User: I want to learn what makes a nanobody better against one target, a bacterial DUF1801 domain-containing protein. Here are the two sequences, numbered sequentially along each chain.
Target: MTILDQYLKTIPASHHELVQFLDSVITGAAPMLTSSLKWSNLTYGASKNACAIVTHKNHVNLQFFQGAHLNDPQSLLMGTGKDMRHIKYASVDEIDAEYVAILLHQAISR
Starting nanobody: QVQLVESGGGLVQVGGSLRLSCVVSGSISKHYIMGWYRQAPGKRREMVADIFPRGYTNYAGSVKGRFTISRDNAKKTSYLQMNNVKPEDTGVYYCRLVDYRKYWGQGTQVTVSS

Backbone model:
């Protein structure tokens, strides 16, 4: 059983498609990252955490731990914290896989 | 029912070129990642290349600079151009498609002969 399979069991089935595709985008763009469950979130990192999938009742966030420091020309990153930012998704169709890959590549280069 | 059909495999001489194709049939999501994996005898299946919906690509280090992945979204097809092939490239090549589900082709044999 994969870490993704374990995470899916903890979230509503209505978000499984979205989370599964996000996982595929993250692992495809950054195969050096490993996943784990941290703070009940599906967290991806190497030497340090890069991003996490955070599931809420009505949406799914892709969280970037150093999001405030990423170049975000489409202004998709939301949040007011010191470093952490996220993109909010309500459906799988909202995921821009290419843009996620671009942001993630910046995150892992830091 | 989703099917991935690979073609273009066969025998190729060391240093030669070969082009693999993978055509997708059936109902899939609008956004999907396509890729190629390979498996040599006695080895694990390994990633060769991935291509994202708008053309972002990733390659295994062992094929970078020699292989090129491309896609034609209108035809739901991906291509793997294999140039300057080496004996180490011998194996079964599998097309992969990921939308929120993961699909594999049946595989096509590539044999590099000296």
């Amino acid at each position: 059983m994969t870490i993704l399979d374990q995470y899916l069991k903890t979230i509503p089935a209505s978000h499984h498609e979205l989370v599964q595709f996000l996982d595929s985008v993250i692992t495809g763009a950054a195969p050096m990252l490993t996943s784990s469950l941290k703070w009940s979130n599906l967290t991806y990192g190497a030497s340090k955490n890069a991003c996490a999938i955070v599931t809420h009742k009505n949406h799914v966030n892709l969280q970037f731990f150093q999001g405030a420091h990423l170049n975000d020309p489409q202004s998709l990153l939301m949040g007011t914290g010191k470093d952490m930012r996220h993109i909010k998704y309500a459906s799988v169709d909202e995921i821009d896989a290419e843009y996620v890959a671009i942001l993630l590549h910046q995150a892992i280069s830091r | 029912q989703v099917q991935l059909v690979e073609s273009g495999g066969g025998l190729v001489q060391v240093g030669g070129s070969l082009r693999l194709s993978c055509v997708v049939s059936g109902s899939i999501s609008k956004h999907y990642i396509m890729g190629w994996y390979r498996q040599a005898p006695g080895k694990r299946r390994e990633m060769v290349a991935d291509i994202f919906p708008r053309g972002y690509t990733n390659y295994a280090g062992s094929v970078k600079g020699r292989f090129t992945i491309s896609r034609d979204n209108a035809k739901k097809t991906s291509y793997l151009q294999m140039n300057n092939v080496k004996p180490e490239d011998t194996g079964v090549y599998y097309c992969r498609l990921v939308d929120y589900r993961k699909y594999w082709g049946q595989g096509t044999q590539v044999t590099v002969s000296s």
Where does the starting design sit?

Advisor: It sits across two helical stretches of the target and the loop beside them. In CDR1, the binder's His31 and Ile33 pack on target Phe21. In CDR2, Phe52 and Tyr56 lie on a patch including target Glu98 and Ala101, Arg54 forms a salt bridge with target Asp96, and Asn58 hydrogen-bonds to the backbone of target Gly28. In CDR3, Tyr100 packs on target Glu17. All of this is computed, not measured: the poses are modelled, and the outcomes rest on a model's own scoring of the interface.

User: Take Ser29Phe/Asn58Tyr, one mutation in CDR1 and one in CDR2. What happens?

Advisor: This design is predicted to bind much better and becomes the baseline. Ser29 only grazes target Glu17, whereas Phe29 packs on target Phe21 and Val92. Tyr58 gives up Asn58's hydrogen bond to Gly28 and packs on target His105 instead. The pose shifts too, and the binder's Arg96 now hydrogen-bonds to the Gly28 backbone. The likely gain is more aromatic surface against the target, though the two mutations can't be separated.

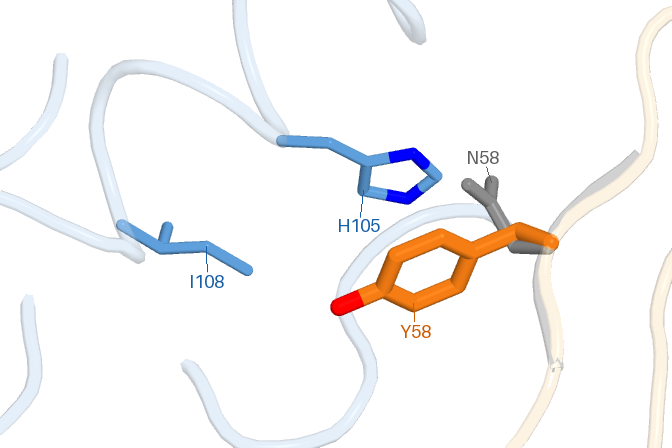
Asn58Tyr near target His105 and Ile108, with the old side chain gray, the new one orange, target residues blue, and the old binder laid onto the new pose. The close-ups each come from a single predicted structure, whose polar contacts are dashed; the discussion ignores those that don't recur across predictions.

User: Next, Pro53Lys/Gly55Phe, both in CDR2 near target Glu98?

Advisor: Predicted to bind worse, so the baseline stays. Lys53 touches Glu98 as lightly as Pro53 did, with no salt bridge despite the opposite charges. Phe55 also makes only slight contact, and Gly55's backbone hydrogen bond to Glu98 is gone. Elsewhere, the binder's Lys30 gains a salt bridge with target Asp93, but Phe52 loses its packing on target Ala29 and His105. Two larger side chains seem to add too little contact to cover the losses.

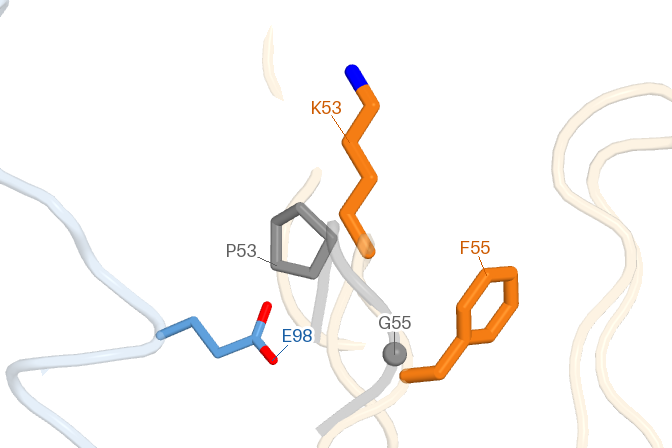
Pro53Lys and Gly55Phe beside target Glu98.

User: What about CDR3, with Tyr100Phe/Arg101Tyr?

Advisor: The prediction is better binding, and this design is the new baseline. Tyr100 packs on target Glu17 and Phe21 and hydrogen-bonds to Glu17. Phe100 keeps the packing, drops that bond and gains a backbone hydrogen bond to target Ser24. At 101, Arg has no steady contact and Tyr just brushes Ser24. Losing a polar hydroxyl may suit a side chain resting against Phe21, but the pair was tested together.

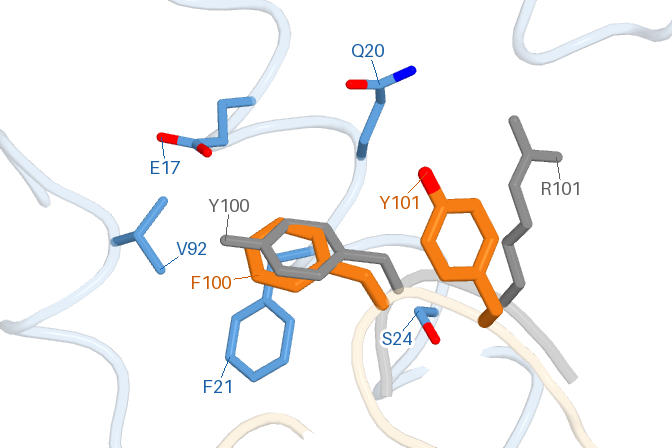
Tyr100Phe and Arg101Tyr near target Glu17, Gln20, Phe21, Ser24 and Val92.

User: And His31Val/Asp99Gln, in CDR1 and CDR3?

Advisor: Much worse, according to the prediction; the baseline is unchanged. Val31 loses His31's light touch on target Phe21, while Gln99 keeps the backbone hydrogen bond to target Ser24 that Asp99 makes. Packing also disappears elsewhere: the binder's Phe29 from Phe21, Phe52 from His105 and Lys102 from target Thr27. These contacts don't show which mutation does the damage.

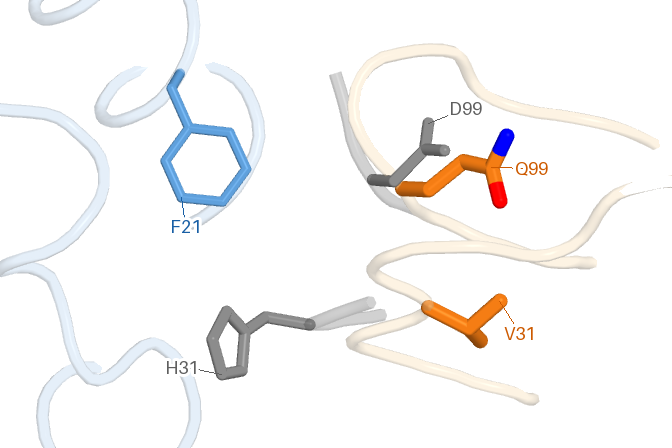
His31Val and Asp99Gln, with target Phe21.

User: Suppose Asp99 becomes Arg instead, in Pro53Gly/Asp99Arg?

Advisor: That design is also predicted to bind much worse, and it isn't carried forward. In the baseline, Pro53 lightly touches target Glu98 and Asp99 holds Ser24 through its backbone. For the variant, the model settles on no reliable pose, so no new contacts can be read. One possible reason is that Arg99 puts a long, positive side chain where a short, negative one sat.

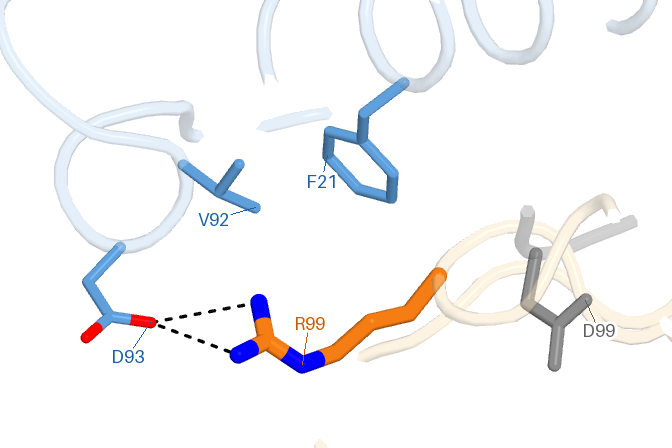
Asp99Arg near target Phe21, Val92 and Asp93.

User: How does Arg54His/Phe100Ile fare?

Advisor: It is expected to bind much worse, leaving the baseline in place. Arg54 forms salt bridges with target Asp96 and Glu98; His54 keeps the backbone hydrogen bond and packing at Glu98 but neither salt bridge. Ile100 still packs on Phe21, yet loses Glu17 and the backbone hydrogen bond to Ser24. Histidine carries positive charge less readily than arginine, which probably matters beside two acids. How much Ile100 contributes is unclear.

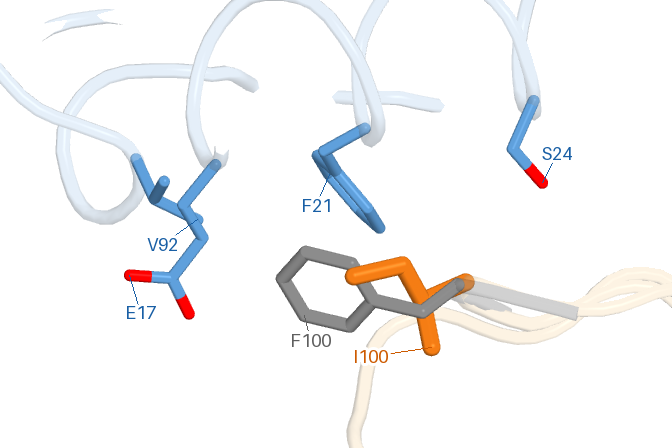
Phe100Ile near target Glu17, Phe21, Ser24 and Val92.

User: Now Ile33Met/Tyr56Ala, in CDR1 and CDR2?

Advisor: Again the prediction is much worse binding, and the baseline holds. Met33 packs on target Gly28, where Ile33 had only light contacts with Val25 and Ala29. Tyr56 packs on target Glu98, Ala101, Ile102 and His105 and hydrogen-bonds to His105. Ala56 keeps just the packing and backbone hydrogen bond at Glu98. Alanine is probably too small to fill tyrosine's place, though Met33 may share the blame.

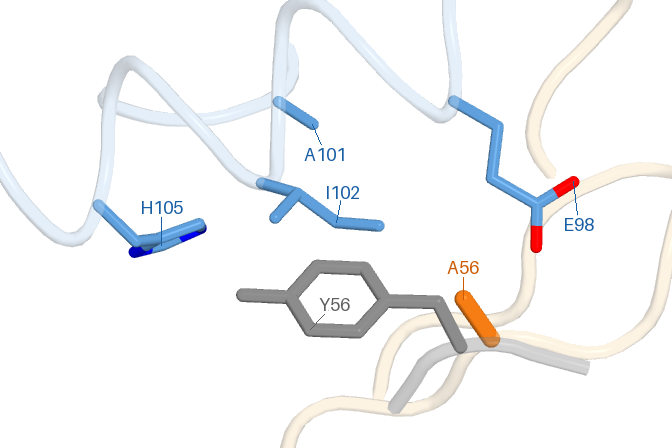
Tyr56Ala beside target Glu98, Ala101, Ile102 and His105.

User: What does Tyr32Ile/Lys102His do?

Advisor: It is predicted to bind better, so it takes over as the baseline. Tyr32 has no steady contact; Ile32 packs on target Phe21 and Ala97. In CDR3, Lys102 packs on and hydrogen-bonds to target Thr27. His102 keeps the packing and hydrogen-bonds to both the side chain and the backbone of Ser24. The binder's Ile33 now packs on Gly28 and Ala29, although Phe52 loses Ala29 and His105, and Gly55 loses its bond to Glu98. A greasy side chain facing Phe21 plausibly helps, but the two effects aren't isolated.

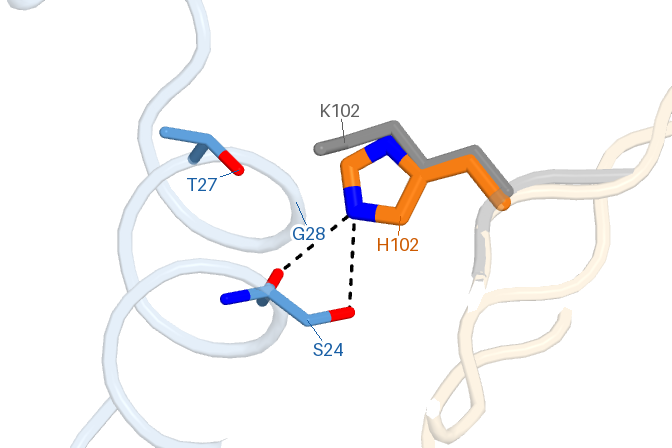
Lys102His near target Ser24, Thr27 and Gly28.

User: Then Phe52Pro/Tyr58Arg, both in CDR2?

Advisor: Predicted to be much worse, so the baseline is kept. Phe52 packs on target Glu98 and Ala101, and Tyr58 on His105. The variant adopts a different pose: Pro52 lands on Phe21, while Arg58 packs on Phe21, Val92 and Ile95 and hydrogen-bonds to the backbones of the last two. Plenty of new contacts, then, but apparently the original arrangement depends on aromatic side chains here.

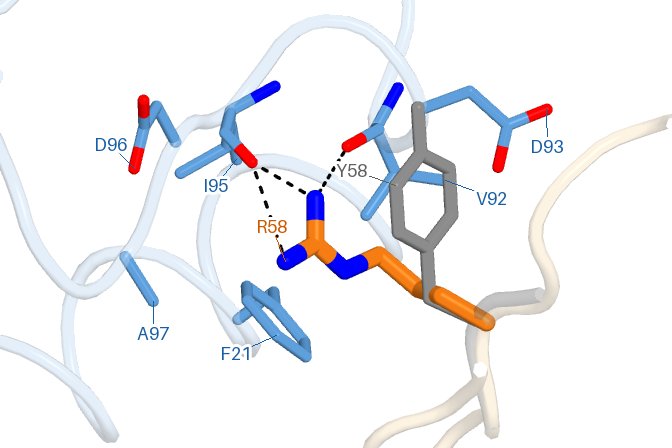
Tyr58Arg near target Phe21, Val92, Asp93, Ile95, Asp96 and Ala97, with the old binder laid onto the new pose.

User: Does a bigger aromatic matter in Phe29Trp/Tyr101Leu?

Advisor: The predicted binding is about the same, and the baseline remains. Trp29 packs on target Phe21 and Val92 just as Phe29 does, and Leu101 brushes Ser24 as lightly as Tyr101. With the contacts unchanged, a level result makes sense.

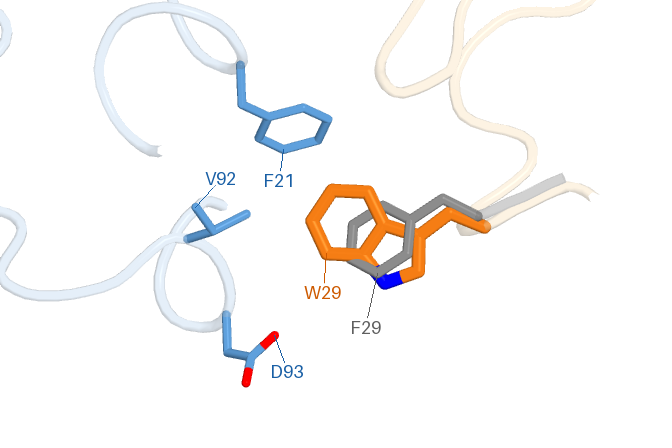
Phe29Trp near target Phe21, Val92 and Asp93.

User: What if CDR1 gets a charge, in Ile33Arg/Tyr101Asn?

Advisor: Binding is predicted to be much worse, and the baseline stands. Ile33 packs on target Gly28 and Ala29; Tyr101 has only its faint contact with Ser24. No trustworthy pose emerges for the variant. A long, charged arginine is likely a poor match for those small, uncharged residues.

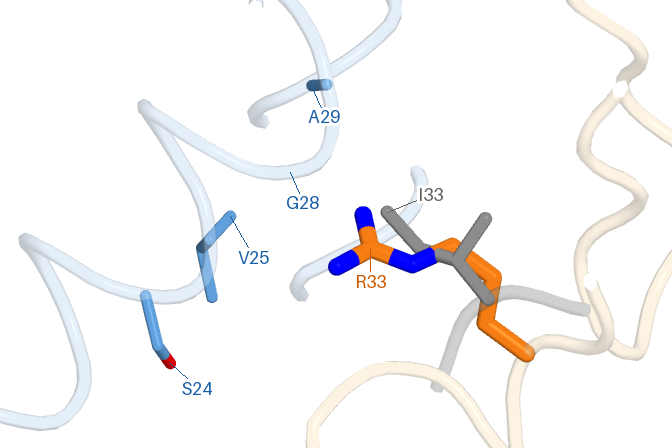
Ile33Arg near target Ser24, Val25, Gly28 and Ala29.

User: And Phe29Tyr/Phe100Asp, touching both CDR1 and CDR3?

Advisor: Worse, by the prediction, so the baseline doesn't move. Tyr29 swaps firm packing on Phe21 and Val92 for light touches on Glu17 and Val92. Phe100 packs on Glu17, Gln20 and Phe21 and has its backbone bond to Ser24; Asp100 only grazes Phe21 and Ser24. The binder's Arg54 also loses its salt bridge with Glu98. A negative aspartate near target Glu17 is probably unwelcome, but Tyr29 may contribute.

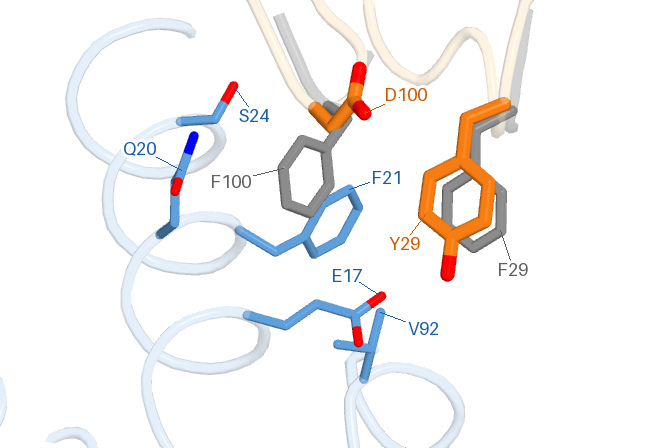
Phe29Tyr and Phe100Asp near target Glu17, Gln20, Phe21, Ser24 and Val92.

User: Consider Phe52Arg/Arg96Ser, in CDR2 and CDR3.

Advisor: This design is predicted to bind much worse and is dropped. Phe52 packs on target Glu98 and Ala101, while Arg96 packs on Gly28 and its side chain hydrogen-bonds to that residue's backbone. The variant has no dependable pose. Serine is probably too short to replace Arg96's reach, but Phe52Arg could be equally to blame.

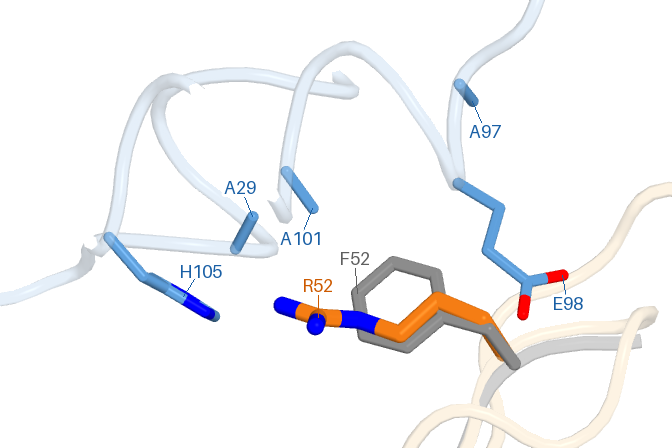
Phe52Arg near target Ala29, Ala97, Glu98, Ala101 and His105, with the variant laid onto the earlier design's pose.

User: Ile33Glu/His102Leu puts a negative charge in CDR1. The result?

Advisor: Much worse predicted binding, with the baseline unchanged. At stake are Ile33's packing on Gly28 and Ala29 and His102's hydrogen bonds to Ser24 and packing on Thr27. The variant's pose is too uncertain to read. Leucine's side chain can't hydrogen-bond, which would cost the Ser24 contacts, though Glu33 may hurt as well.

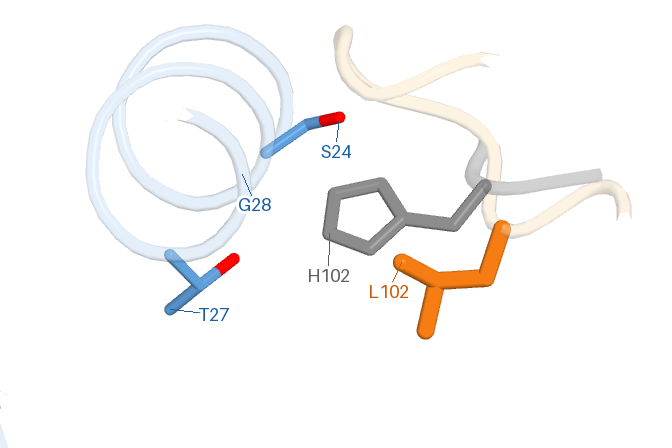
His102Leu near target Ser24, Thr27 and Gly28, with the variant laid onto the earlier design's pose.

User: Is Tyr56's hydroxyl needed? Try Tyr56Phe/Tyr58Arg.

Advisor: The design is predicted to bind much worse, so the baseline is retained. Phe56 still packs on Glu98 and Ile102, but loses the backbone bond to Glu98, the packing on Ala101 and His105, and the hydrogen bond to His105. Arg58 leaves His105 to pack on Ala29 and hydrogen-bond to its backbone. Phenylalanine has no hydroxyl to bond with, which fits the loss at His105, but Arg58 clouds the answer.

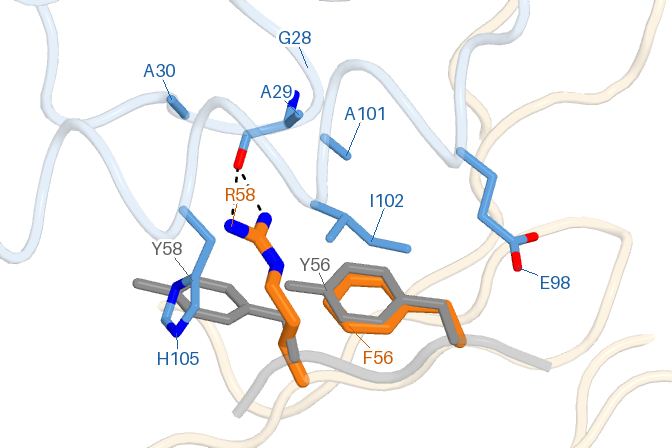
Tyr56Phe and Tyr58Arg near target Gly28, Ala29, Ala30, Glu98, Ala101, Ile102 and His105.

User: How about a polar but uncharged residue, in Ile33Asn/Pro53Val?

Advisor: It too is predicted to bind much worse; the baseline survives. Asn33 loses the packing on Gly28 and Ala29 and merely skims Ala97. Val53 touches Glu98 as slightly as Pro53 does. Around them, Phe29 comes off Phe21 and Val92, and Ile32 off Phe21. Polar asparagine is probably a weaker partner for this surface than isoleucine.

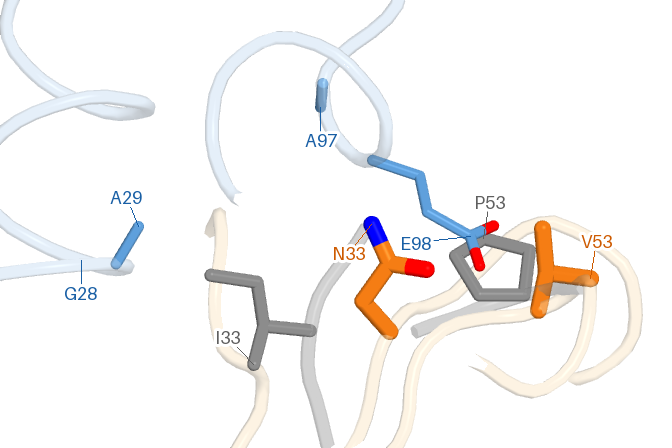
Ile33Asn and Pro53Val near target Gly28, Ala29, Ala97 and Glu98.

User: And Phe52Met/Tyr101Asp?

Advisor: Predicted to bind worse, so it doesn't replace the baseline. Met52 packs on the same Glu98 and Ala101 as Phe52, and Asp101 grazes Ser24 just as Tyr101 does. The listed contacts don't explain the drop.

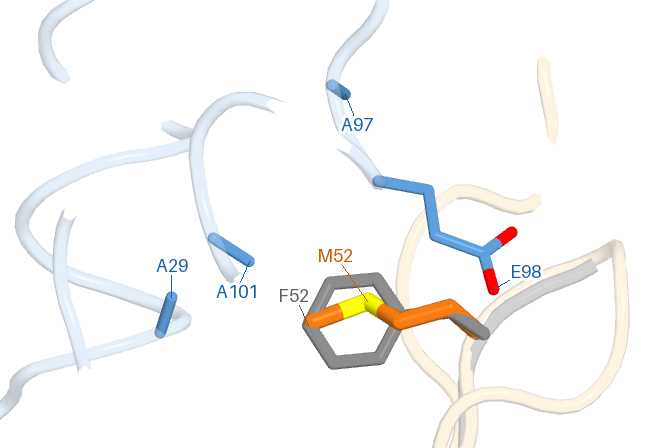
Phe52Met near target Ala29, Ala97, Glu98 and Ala101.

User: Which design ends up best overall?

Advisor: The one carrying Ser29Phe, Tyr32Ile, Asn58Tyr, Tyr100Phe, Arg101Tyr and Lys102His. It is predicted to bind much better than the start, with a confident modelled interface, but whether it really binds is unknown.
Final nanobody: QVQLVESGGGLVQVGGSLRLSCVVSGSIFKHIIMGWYRQAPGKRREMVADIFPRGYTYYAGSVKGRFTISRDNAKKTSYLQMNNVKPEDTGVYYCRLVDFYHYWGQGTQVTVSS

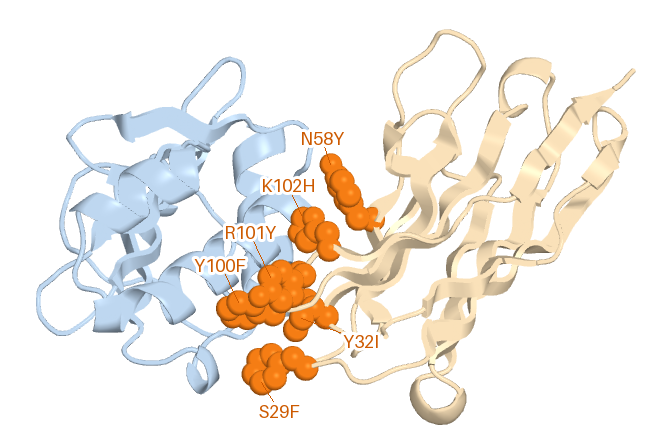
The whole final complex, target pale blue and binder pale orange, with side chains that differ from the start as orange spheres.

User: So what does this target want from a binder?

Advisor: The predictions favor greasy or aromatic side chains over target Phe21 and its neighbors: Phe29, Ile32 and Phe100 in the binder. Trp29 looks equally acceptable. Ile33 belongs against Gly28 and Ala29; Met, Arg, Glu and Asn there all appear in much worse designs.

In CDR2, they favor aromatics at 52, 56 and 58, facing Glu98, Ala101, Ile102 and His105, with tyrosine at 56. Arg54 suits the acidic pair Asp96 and Glu98. In CDR3, Arg96 reaches the Gly28 backbone, and His102 hydrogen-bonds to Ser24. Asp99 is best left alone, though its contacts don't say why.

What to avoid is charge at 33, aspartate at 100, and shrinking Tyr56. Positions 53 and 101 touch the target only lightly, so they offer little obvious gain, yet no replacement for Pro53 came out ahead. Most of these lessons come from paired mutations, so they are leads to test one at a time.